# Reading an Interface: A Two-Helix Minibinder on a DUF3617 Domain-Containing Protein

The surface covered here is mostly the face of a β-sheet, flanked by helices and loops. Greasy side chains form its middle, and positively charged residues are scattered around them. The target is a DUF3617 domain-containing protein from Acidobacteriota, and the binder is a 65-residue minibinder: two helices joined by a short loop.

All structures and outcomes below are computed, not measured, and no experiment has yet tested any of these effects.

Target sequence: MRTILAGLVMLSSVAVWAADKLQPLNVKAGLWETTTTRITNGEMPIPAEFLARLTPEQRGKMEARMKANSAEKTKTNTNTSKSCMTKEKLEKAPFSDEQKDCTRTIVTSTSNKAEVRFTCEKADTMVNGTINIEALDPENVKGSGNTTMTGGGHTMNTSGAFTSKWLGTDCGAVK

Starting binder sequence: MKKLEEKILKFFDKLMEYYEEEYSGFGNFLVWASKPKTDIKLIDLMEKLFKKIEKELEKEERKKK

Folding the sequences together gives this model.
């Protein structure tokens, strides 16, 4: 009788790209609470294609009204919500999903920091922005971002910041 | 004209409400990495609202006749 021990040798390929590579954040799975503050100011961009569908008189009145409102349109929004961060979700590096109309540039990606710049273009509207996310420790994350959206000669700026804290392993009914 | 202008501005206010609603769904830090997708969604919502504006403009023109 011949006993054949089939040893499976897995060659682990550690071939790493020469450029920085996206990495998952080293944080706990479970229930998280995130508080976000956003500040929006400027004029809503109206893509030139949409403006061309208006008469010159209608366009002029709309643009004048939007301009008059912009000085009073610094808006602050604060929101707190809960989410369930599964191990499956956390294995995925931040910014790993691609958006067809956008290009991203990785500024930093480590196990506790992720920062990208991005640009998007659709329907004569341009978006340029930066987003950063930092795990202060496995239970505490912070981040911020700013974007500029331009179209039809108008610019809207949005800046935001968030803090997230781990609440425990059990998500209950939270998704 | 004042009534139509008010409708147009109301539609843009509603667009800003949609923008804030979509960004309020950023209840976790990995969803923040999806902000470019949300910005594209806002542009798509702008197009939808603009089609409503075109309907209101056509409706107003019919009333004038």
């Amino acid at each position: 009788m011949r006993t054949i021990l089939a040893g499976l040798v897995m060659l682990s390929s550690v071939a790493v790209w020469a450029a920085d590579k996206l990495q998952p954040l080293n944080v706990k799975a479970g229930l998280w609470e995130t508080t976000t503050t956003r500040i929006t100011n400027g004029e809503m961009p109206i893509p030139a294609e949409f403006l061309a569908r208006l008469t010159p008189e209608q366009r002029g009145k709309m643009e004048a009204r939007m301009k008059a409102n912009s000085a009073e349109k610094t808006k602050t929004n604060t929101n707190t919500s809960k989410s369930c961060m599964t191990k499956e979700k956390l294995e995925k590096a931040p910014f790993s999903d691609e958006q067809k109309d956008c290009t991203r540039t990785i500024v930093t990606s480590t196990s506790n920091k992720a920062e990208v710049r991005f640009t998007c273009e659709k329907a004569d509207t341009m978006v340029n922005g930066t987003i950063n996310i930092e795990a202060l420790d496995p239970e505490n994350v912070k981040g911020s971002g700013n974007t500029t959206m331009t179209g039809g000669g108008h610019t809207m700026n949005t800046s935001g910041a968030f803090t997230s804290k781990w609440l425990g392993t059990d998500c209950g009914a939270v998704k | 004209m004042k009534k139509l202008e008010e409708k147009i501005l109301k539609f843009f206010d509603k667009l800003m409400e949609y923008y804030e609603e979509e960004y309020s769904g950023f209840g976790n830090f990995l969803v923040w990495a999806s902000k470019p997708k949300t910005d594209i969604k806002l542009i798509d919502l702008m197009e939808k609202l603009f089609k409503k504006i075109e309907k209101e403009l056509e409706k107003e023109e019919r009333k004038k006749k």

On the target, I131, I133, F162 and M85 belong to the nonpolar middle, F50 and M62 lie on the helical side, and R38, K61, R65 and K122 supply positive charge. Binder helix 1 runs along the helical side, with F12 on target I46 and M62. Helix 2 crosses the sheet, with F29, W32, I40 and I43 facing the target. This starting design is the first "current lead"; each candidate is compared with the lead of its moment.

## 1. L30Q

The mutation L30Q, early in helix 2, leaves predicted affinity about the same, so the current lead stays. L30 packs on target M85, K89 and P94. Q30 keeps M85 and K89, loses P94, and forms an H-bond to the backbone of K89. The polar contact plausibly offsets the lost nonpolar one.

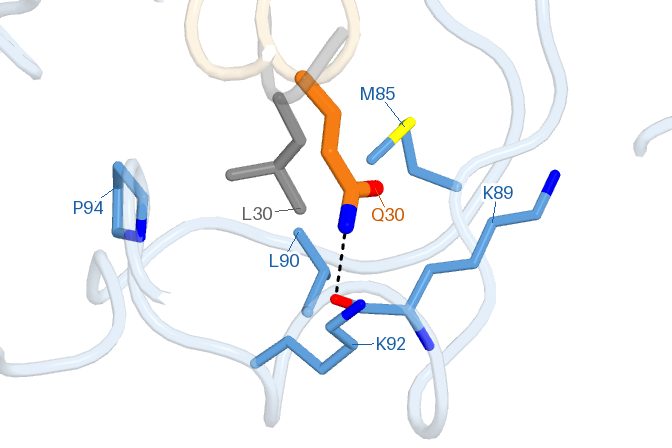
Close-up of L30Q, with the old side chain in gray, the new one in orange and target residues M85, K89, L90, K92 and P94 in blue. Here and below, any dashes link polar atoms that lie close in one sampled model; a bond that most other predictions lack is treated as absent in the text.

## 2. L4Q

L4Q sits near the start of helix 1, and the candidate ranks level with the lead, which is kept. L4 only grazes target Q58, whereas Q4 forms an H-bond with it. One likely reason for the small effect is that a single polar contact replaces very little at the edge of the interface.

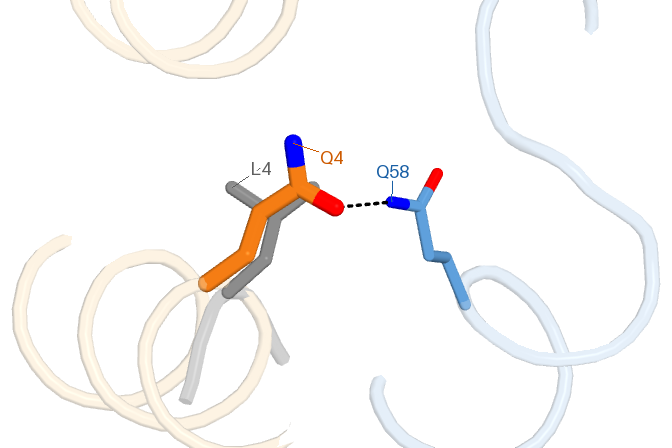
Close-up of L4Q, with the old binder laid onto the new pose and target residue Q58 drawn.

## 3. G27Q + L30W

This candidate pairs G27Q in the loop with L30W in helix 2. Predicted affinity doesn't move appreciably, and the lead is unchanged. Q27 keeps its backbone H-bond to target T34, loses the one to S83, and packs on S81. W30 still covers M85 and P94 but trades K89 for K92 and A93. The larger aromatic ring reaches new neighbors, yet the contacts show an exchange more than a clear gain.

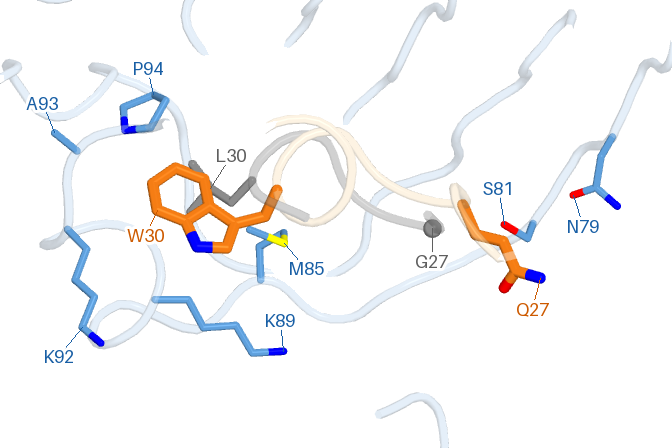
Close-up of G27Q and L30W, with target residues N79, S81, M85, K89, K92, A93 and P94 drawn.

## 4. W32L + K37L + E47M

Three helix 2 mutations come together here: W32L, K37L and E47M. The set is predicted to weaken binding, so it is dropped. In the lead, W32 packs on target T36, G160 and F162, K37 only brushes Q99, and E47 has no lasting contact. The model doesn't settle on a reliable placement for the mutant, so its contacts can't explain the loss, nor can blame be assigned to one mutation.

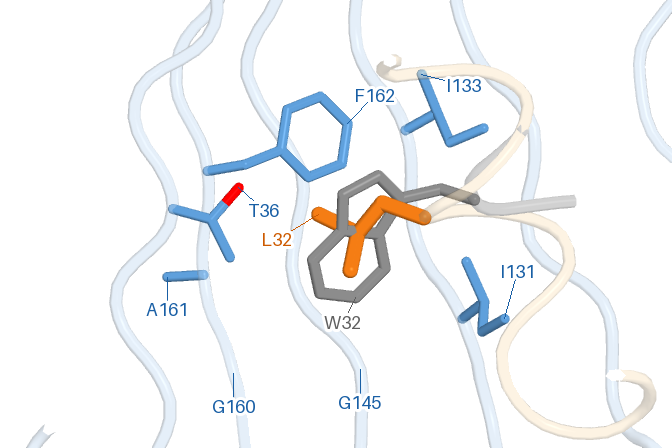
Close-up of W32L, with target residues T36, I131, I133, G145, G160, A161 and F162 drawn.

## 5. D13E + E20Q

Both mutations, D13E and E20Q, are in helix 1. Predicted affinity is essentially unchanged, and the lead remains in place. Neither D13 nor E13 holds a steady target contact. E20 makes a backbone H-bond to target R38; Q20 loses it and sits only loosely near R38, K75 and N77. Q20 also gives up a negative charge near positive residues, but the prediction registers no clear cost for the pair.

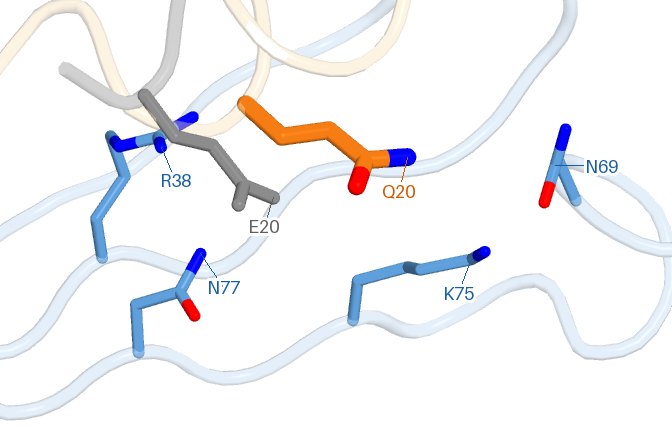
Close-up of E20Q, with target residues R38, N69, K75 and N77 drawn.

## 6. L4F + K35S

L4F changes the start of helix 1 and K35S the middle of helix 2. The candidate ranks about equal to the lead, which carries on. F4 has no steady contact, so its added ring gains nothing visible. K35 packs on target I131 and T147 and H-bonds to T147, while the much shorter S35 just reaches I131. Those losses look costly on paper, and the contacts don't explain why the ranking holds.

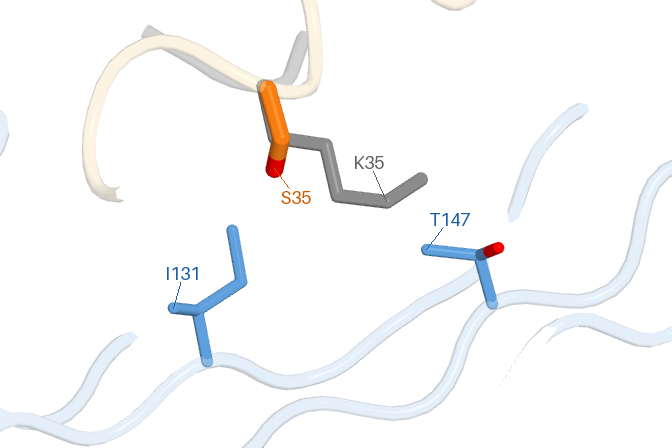
Close-up of K35S, with target residues I131 and T147 drawn.

## 7. L30D + L42F

Here L30D and L42F alter two helix 2 positions. No clear change in predicted affinity follows, and the lead is retained. D30 keeps only a loose touch on target M85, losing K89 and P94. F42 holds M149 and adds M156. The larger nonpolar ring at 42 may compensate for the lost packing at 30, but the pair can't separate the two effects.

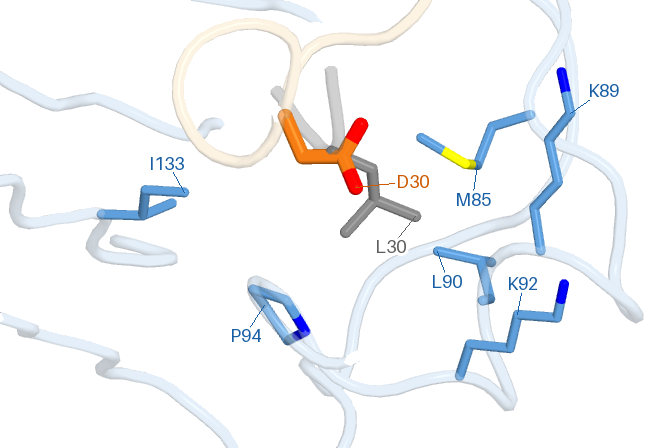
Close-up of L30D, with target residues M85, K89, L90, K92, P94 and I133 drawn.

## 8. E20N + L30A

E20N in helix 1 joins L30A in helix 2. The candidate ranks on a par with the lead, so nothing is carried forward. E20's backbone H-bond to target R38 gives way to an H-bond from the N20 side chain to the same residue. A30 is small and keeps only M85 of L30's three contacts. The preserved link to R38 may help hold the ranking steady.

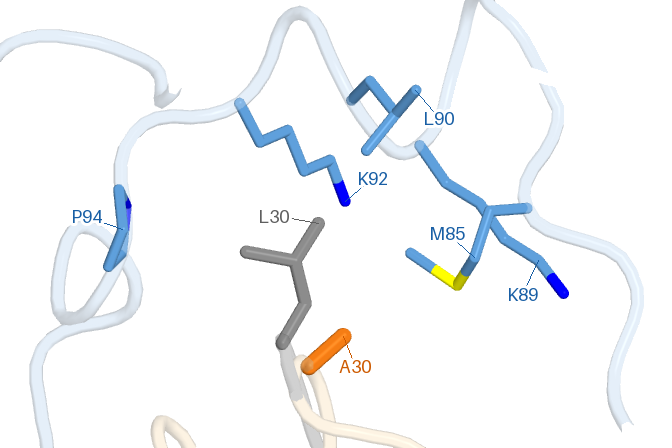
Close-up of L30A, with target residues M85, K89, L90, K92 and P94 drawn.

## 9. F12Y + L42F

F12Y in helix 1 is combined with L42F in helix 2. Predicted affinity is higher, and this candidate becomes the current lead. F12 packs on target I46 and M62. Y12 keeps both, adds M44, M66 and N69, and its side chain H-bonds to the backbone of M44. F42 packs on M44 as well as M149. Tyrosine plausibly suits this spot because it keeps an aromatic ring while adding a polar group, but the credit belongs to the pair.

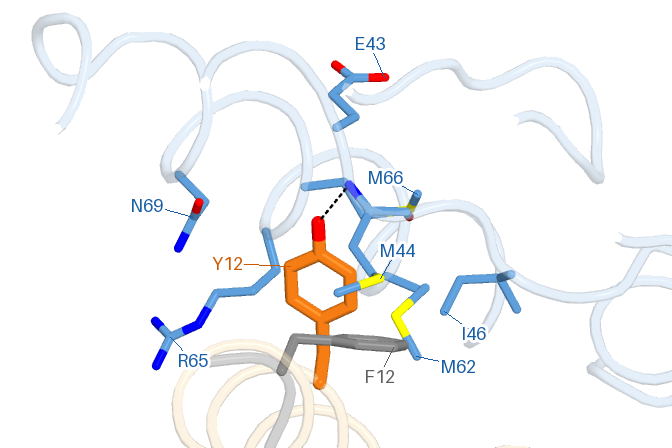
Close-up of F12Y, with target residues E43, M44, I46, M62, R65, M66 and N69 drawn.

## 10. E47M

The single mutation E47M, in the second half of helix 2, is expected to enhance affinity. It is accepted, and the lead now carries F12Y, L42F and E47M. E47 packs on target A123; M47 keeps that contact and adds P47 of the target. An uncharged, nonpolar side chain probably suits these two nonpolar neighbors better than a carboxylate. Because the mutation stands alone, the predicted gain can be assigned to it.

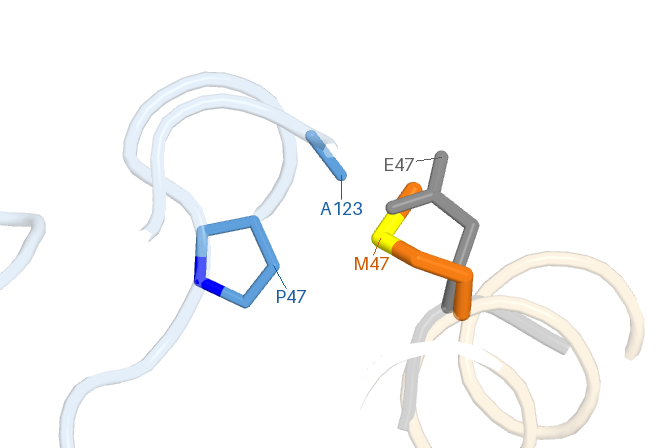
Close-up of E47M, with target residues P47 and A123 drawn.

## 11. L15F + M46I

L15F in helix 1 and M46I in helix 2 are tried together. The candidate ranks worse, and the lead stays. F15 still packs on target M44, and I46 exchanges P47 for P45. Elsewhere, Y12 loses its H-bond to the backbone of M44. The bulkier F15 may disturb how helix 1 sits, though the pair leaves the source of the loss open.

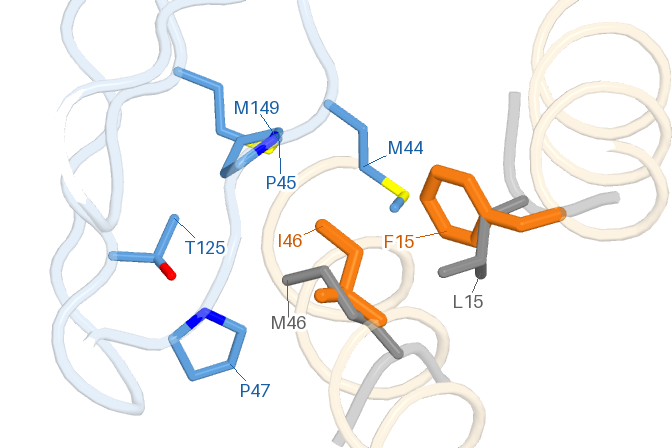
Close-up of L15F and M46I, with target residues M44, P45, P47, T125 and M149 drawn.

## 12. F29M + F50L + L57N

All three mutations, F29M, F50L and L57N, lie in helix 2. Together they are predicted to weaken binding, and they are not kept. M29 retains target W32, M85, V141 and F162 but loses V27, L90 and S164. L50 keeps target F50 yet drops I46 and P47. N57 gains an H-bond to Q58. Replacing the aromatic ring at binder position 50 with a smaller side chain may thin the packing, but no mutation can be singled out.

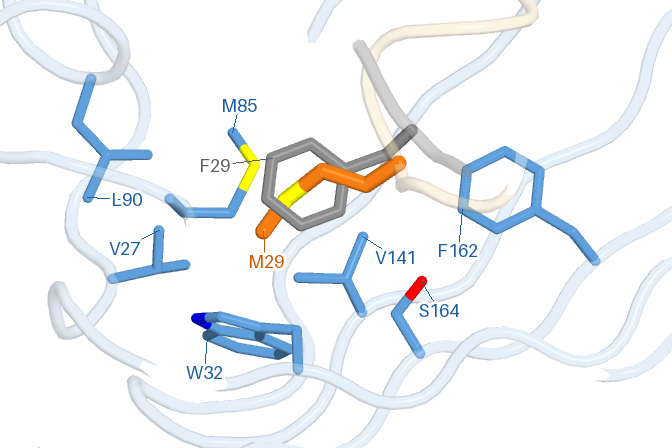
Close-up of F29M, with target residues V27, W32, M85, L90, V141, F162 and S164 drawn.

## 13. E5D + S24A

E5D is in helix 1 and S24A in the loop. Predicted affinity stays about where it was, as does the lead. D5 keeps E5's salt bridge with target K61 and adds an H-bond to Q58, though it also lies near the like-charged E57. A24, like S24, has only light contact with R38. Keeping the negative charge opposite K61 plausibly explains why the shorter side chain is tolerated.

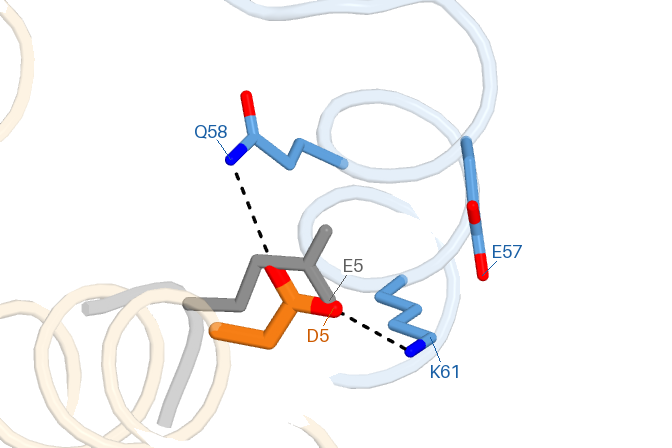
Close-up of E5D, with target residues E57, Q58 and K61 drawn.

## 14. I43T

I43T is a single mutation in the middle of helix 2. Predicted affinity falls sharply, and the lead is untouched. I43 packs on target K122 and T125. With T43, the modelled placement is too uncertain to read contacts from. Threonine is more polar than isoleucine and offers less nonpolar surface, which may be why it serves poorly here.

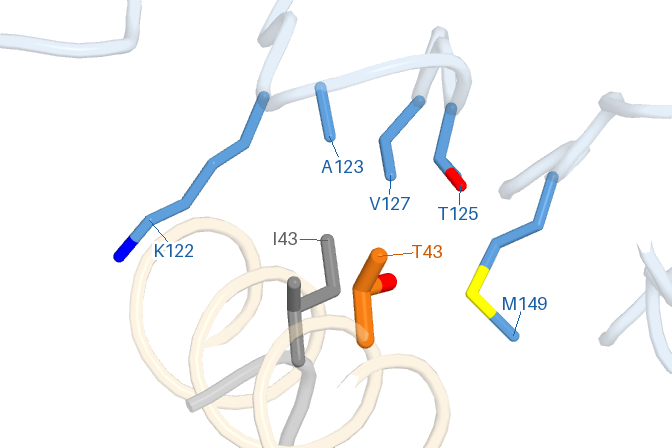
Close-up of I43T, with target residues K122, A123, T125, V127 and M149 drawn.

## 15. S24A + W32L + D39F

S24A in the loop joins W32L and D39F in helix 2. This candidate ranks far worse and is set aside. L32 gives up W32's broad contacts, including target T36, G160 and F162, and packs on I131 and I133. F39 keeps V127 and adds F118, T147 and M149. More packing at 39 thus accompanies a large predicted loss; the contacts don't account for its size, and the three mutations can't be separated.

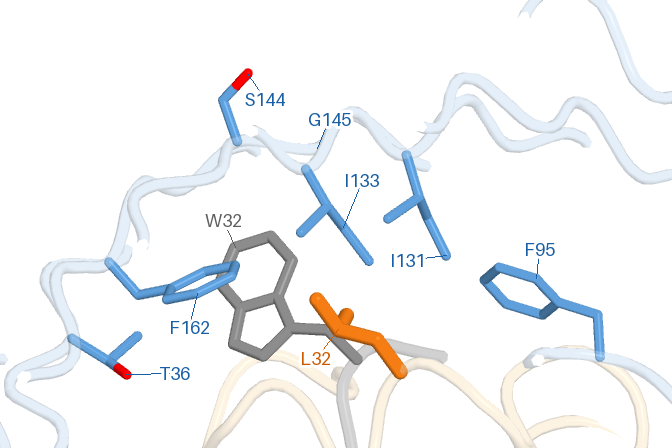
Close-up of W32L, with target residues T36, F95, I131, I133, S144, G145 and F162 drawn.

## 16. F29M + L30Q + W32L

F29M, L30Q and W32L rework the start of helix 2. The trio is predicted to strengthen binding, and all three mutations enter the current lead. M29 now packs on target L25, M85 and I133. Q30 retains M85 and K89. L32 keeps S144 and F162 and gains I131, I133 and G143, while losing T36, G145, G160 and A161. Nearby, F26 picks up S159 and G160. The smaller nonpolar side chains may settle well together on this part of the sheet, but the gain belongs to the set.

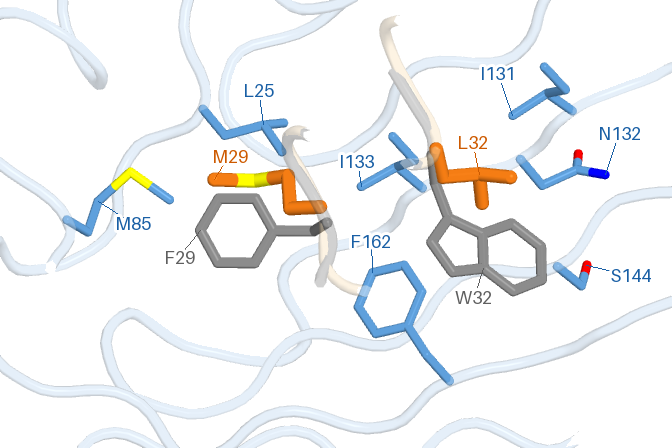
Close-up of F29M and W32L, with target residues L25, M85, I131, N132, I133, S144 and F162 drawn.

## 17. V31F

V31F is a lone mutation in helix 2, and it is expected to reduce affinity greatly. The lead holds. V31 has no steady target contact, whereas F31 packs on target I131. Despite that gain, Y12 loses M62, Y19 loses M44 and S24 loses R38. The much larger ring may crowd its surroundings, making the extra contact a poor bargain.

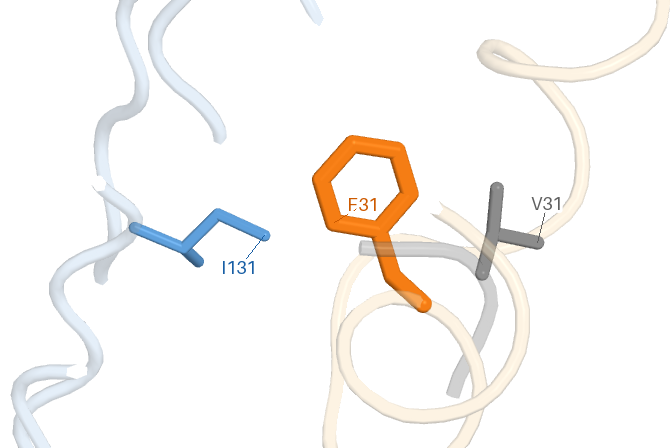
Close-up of V31F, with target residue I131 drawn.

## 18. Y12D + A33V + L57S

Y12D in helix 1 comes with A33V and L57S in helix 2. Predicted affinity is far lower, so the lead is kept. D12 loses Y12's H-bond and packing, lying only loosely near target M66 and K75. V33 swaps P94 for C120, and S57 loses F50. A small charged side chain is probably a poor substitute for the aromatic ring at 12. Still, the whole binder takes a different pose, so the contacts compare two placements and the mutations share the blame.

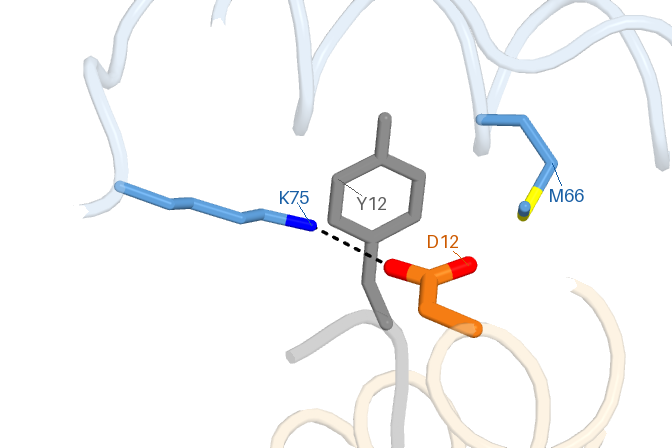
Close-up of Y12D, with the old binder laid onto the new pose and target residues M66 and K75 drawn.

## The overall best

The best design is the lead from candidate 16, carrying F12Y, F29M, L30Q, W32L, L42F and E47M. It ranks far better than the start.

Final binder sequence: MKKLEEKILKFYDKLMEYYEEEYSGFGNMQVLASKPKTDIKFIDLMMKLFKKIEKELEKEERKKK

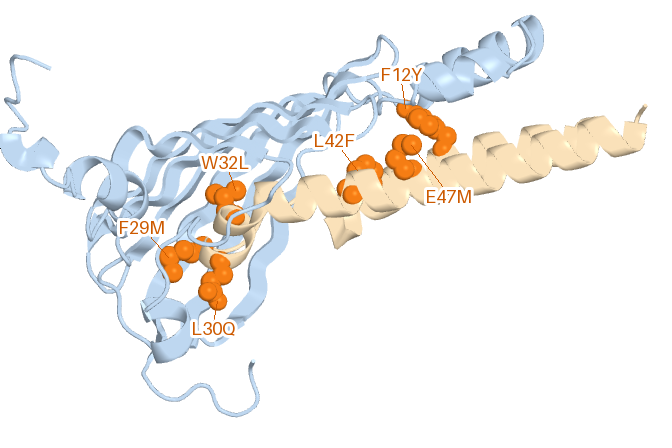
The whole final complex, with the target in pale blue, the binder in pale orange and the side chains that differ from the start as orange spheres.

## What this target wants from a binder

The predictions favor a nonpolar core on helix 2. I43, against target K122 and T125, has the clearest support: changing it to threonine alone brings a large predicted loss. Position 47 favors methionine over glutamate beside P47 and A123. Position 31 favors compact valine over phenylalanine, a reminder that a new contact can accompany a worse result.

On helix 1, position 12 appears to want an aromatic ring with a polar group, reaching M44, I46 and M62. That lesson keeps some doubt, since both Y12 and D12 were tested alongside other mutations. The same caution applies to F42, which joins one gain and one unchanged result.

Positions 29 and 32 depend on context. Methionine at 29 and leucine at 32 belong to the best design, yet each also appears in weaker combinations. Position 30 is forgiving: glutamine alone changes little, and tryptophan, aspartate and alanine appear in combinations that also rank level.

Around the edge, negative side chains suit the target's positive residues: E5 meets K61, D13 meets R65, D44 meets K122 and E54 meets R53. Only the first two were varied, and both tolerated a swap between aspartate and glutamate within a pair. The predictions advise against polar replacement at 43 and added bulk at 31, and urge caution with a charge at 12 or a phenylalanine at 39, where the evidence comes only from combinations.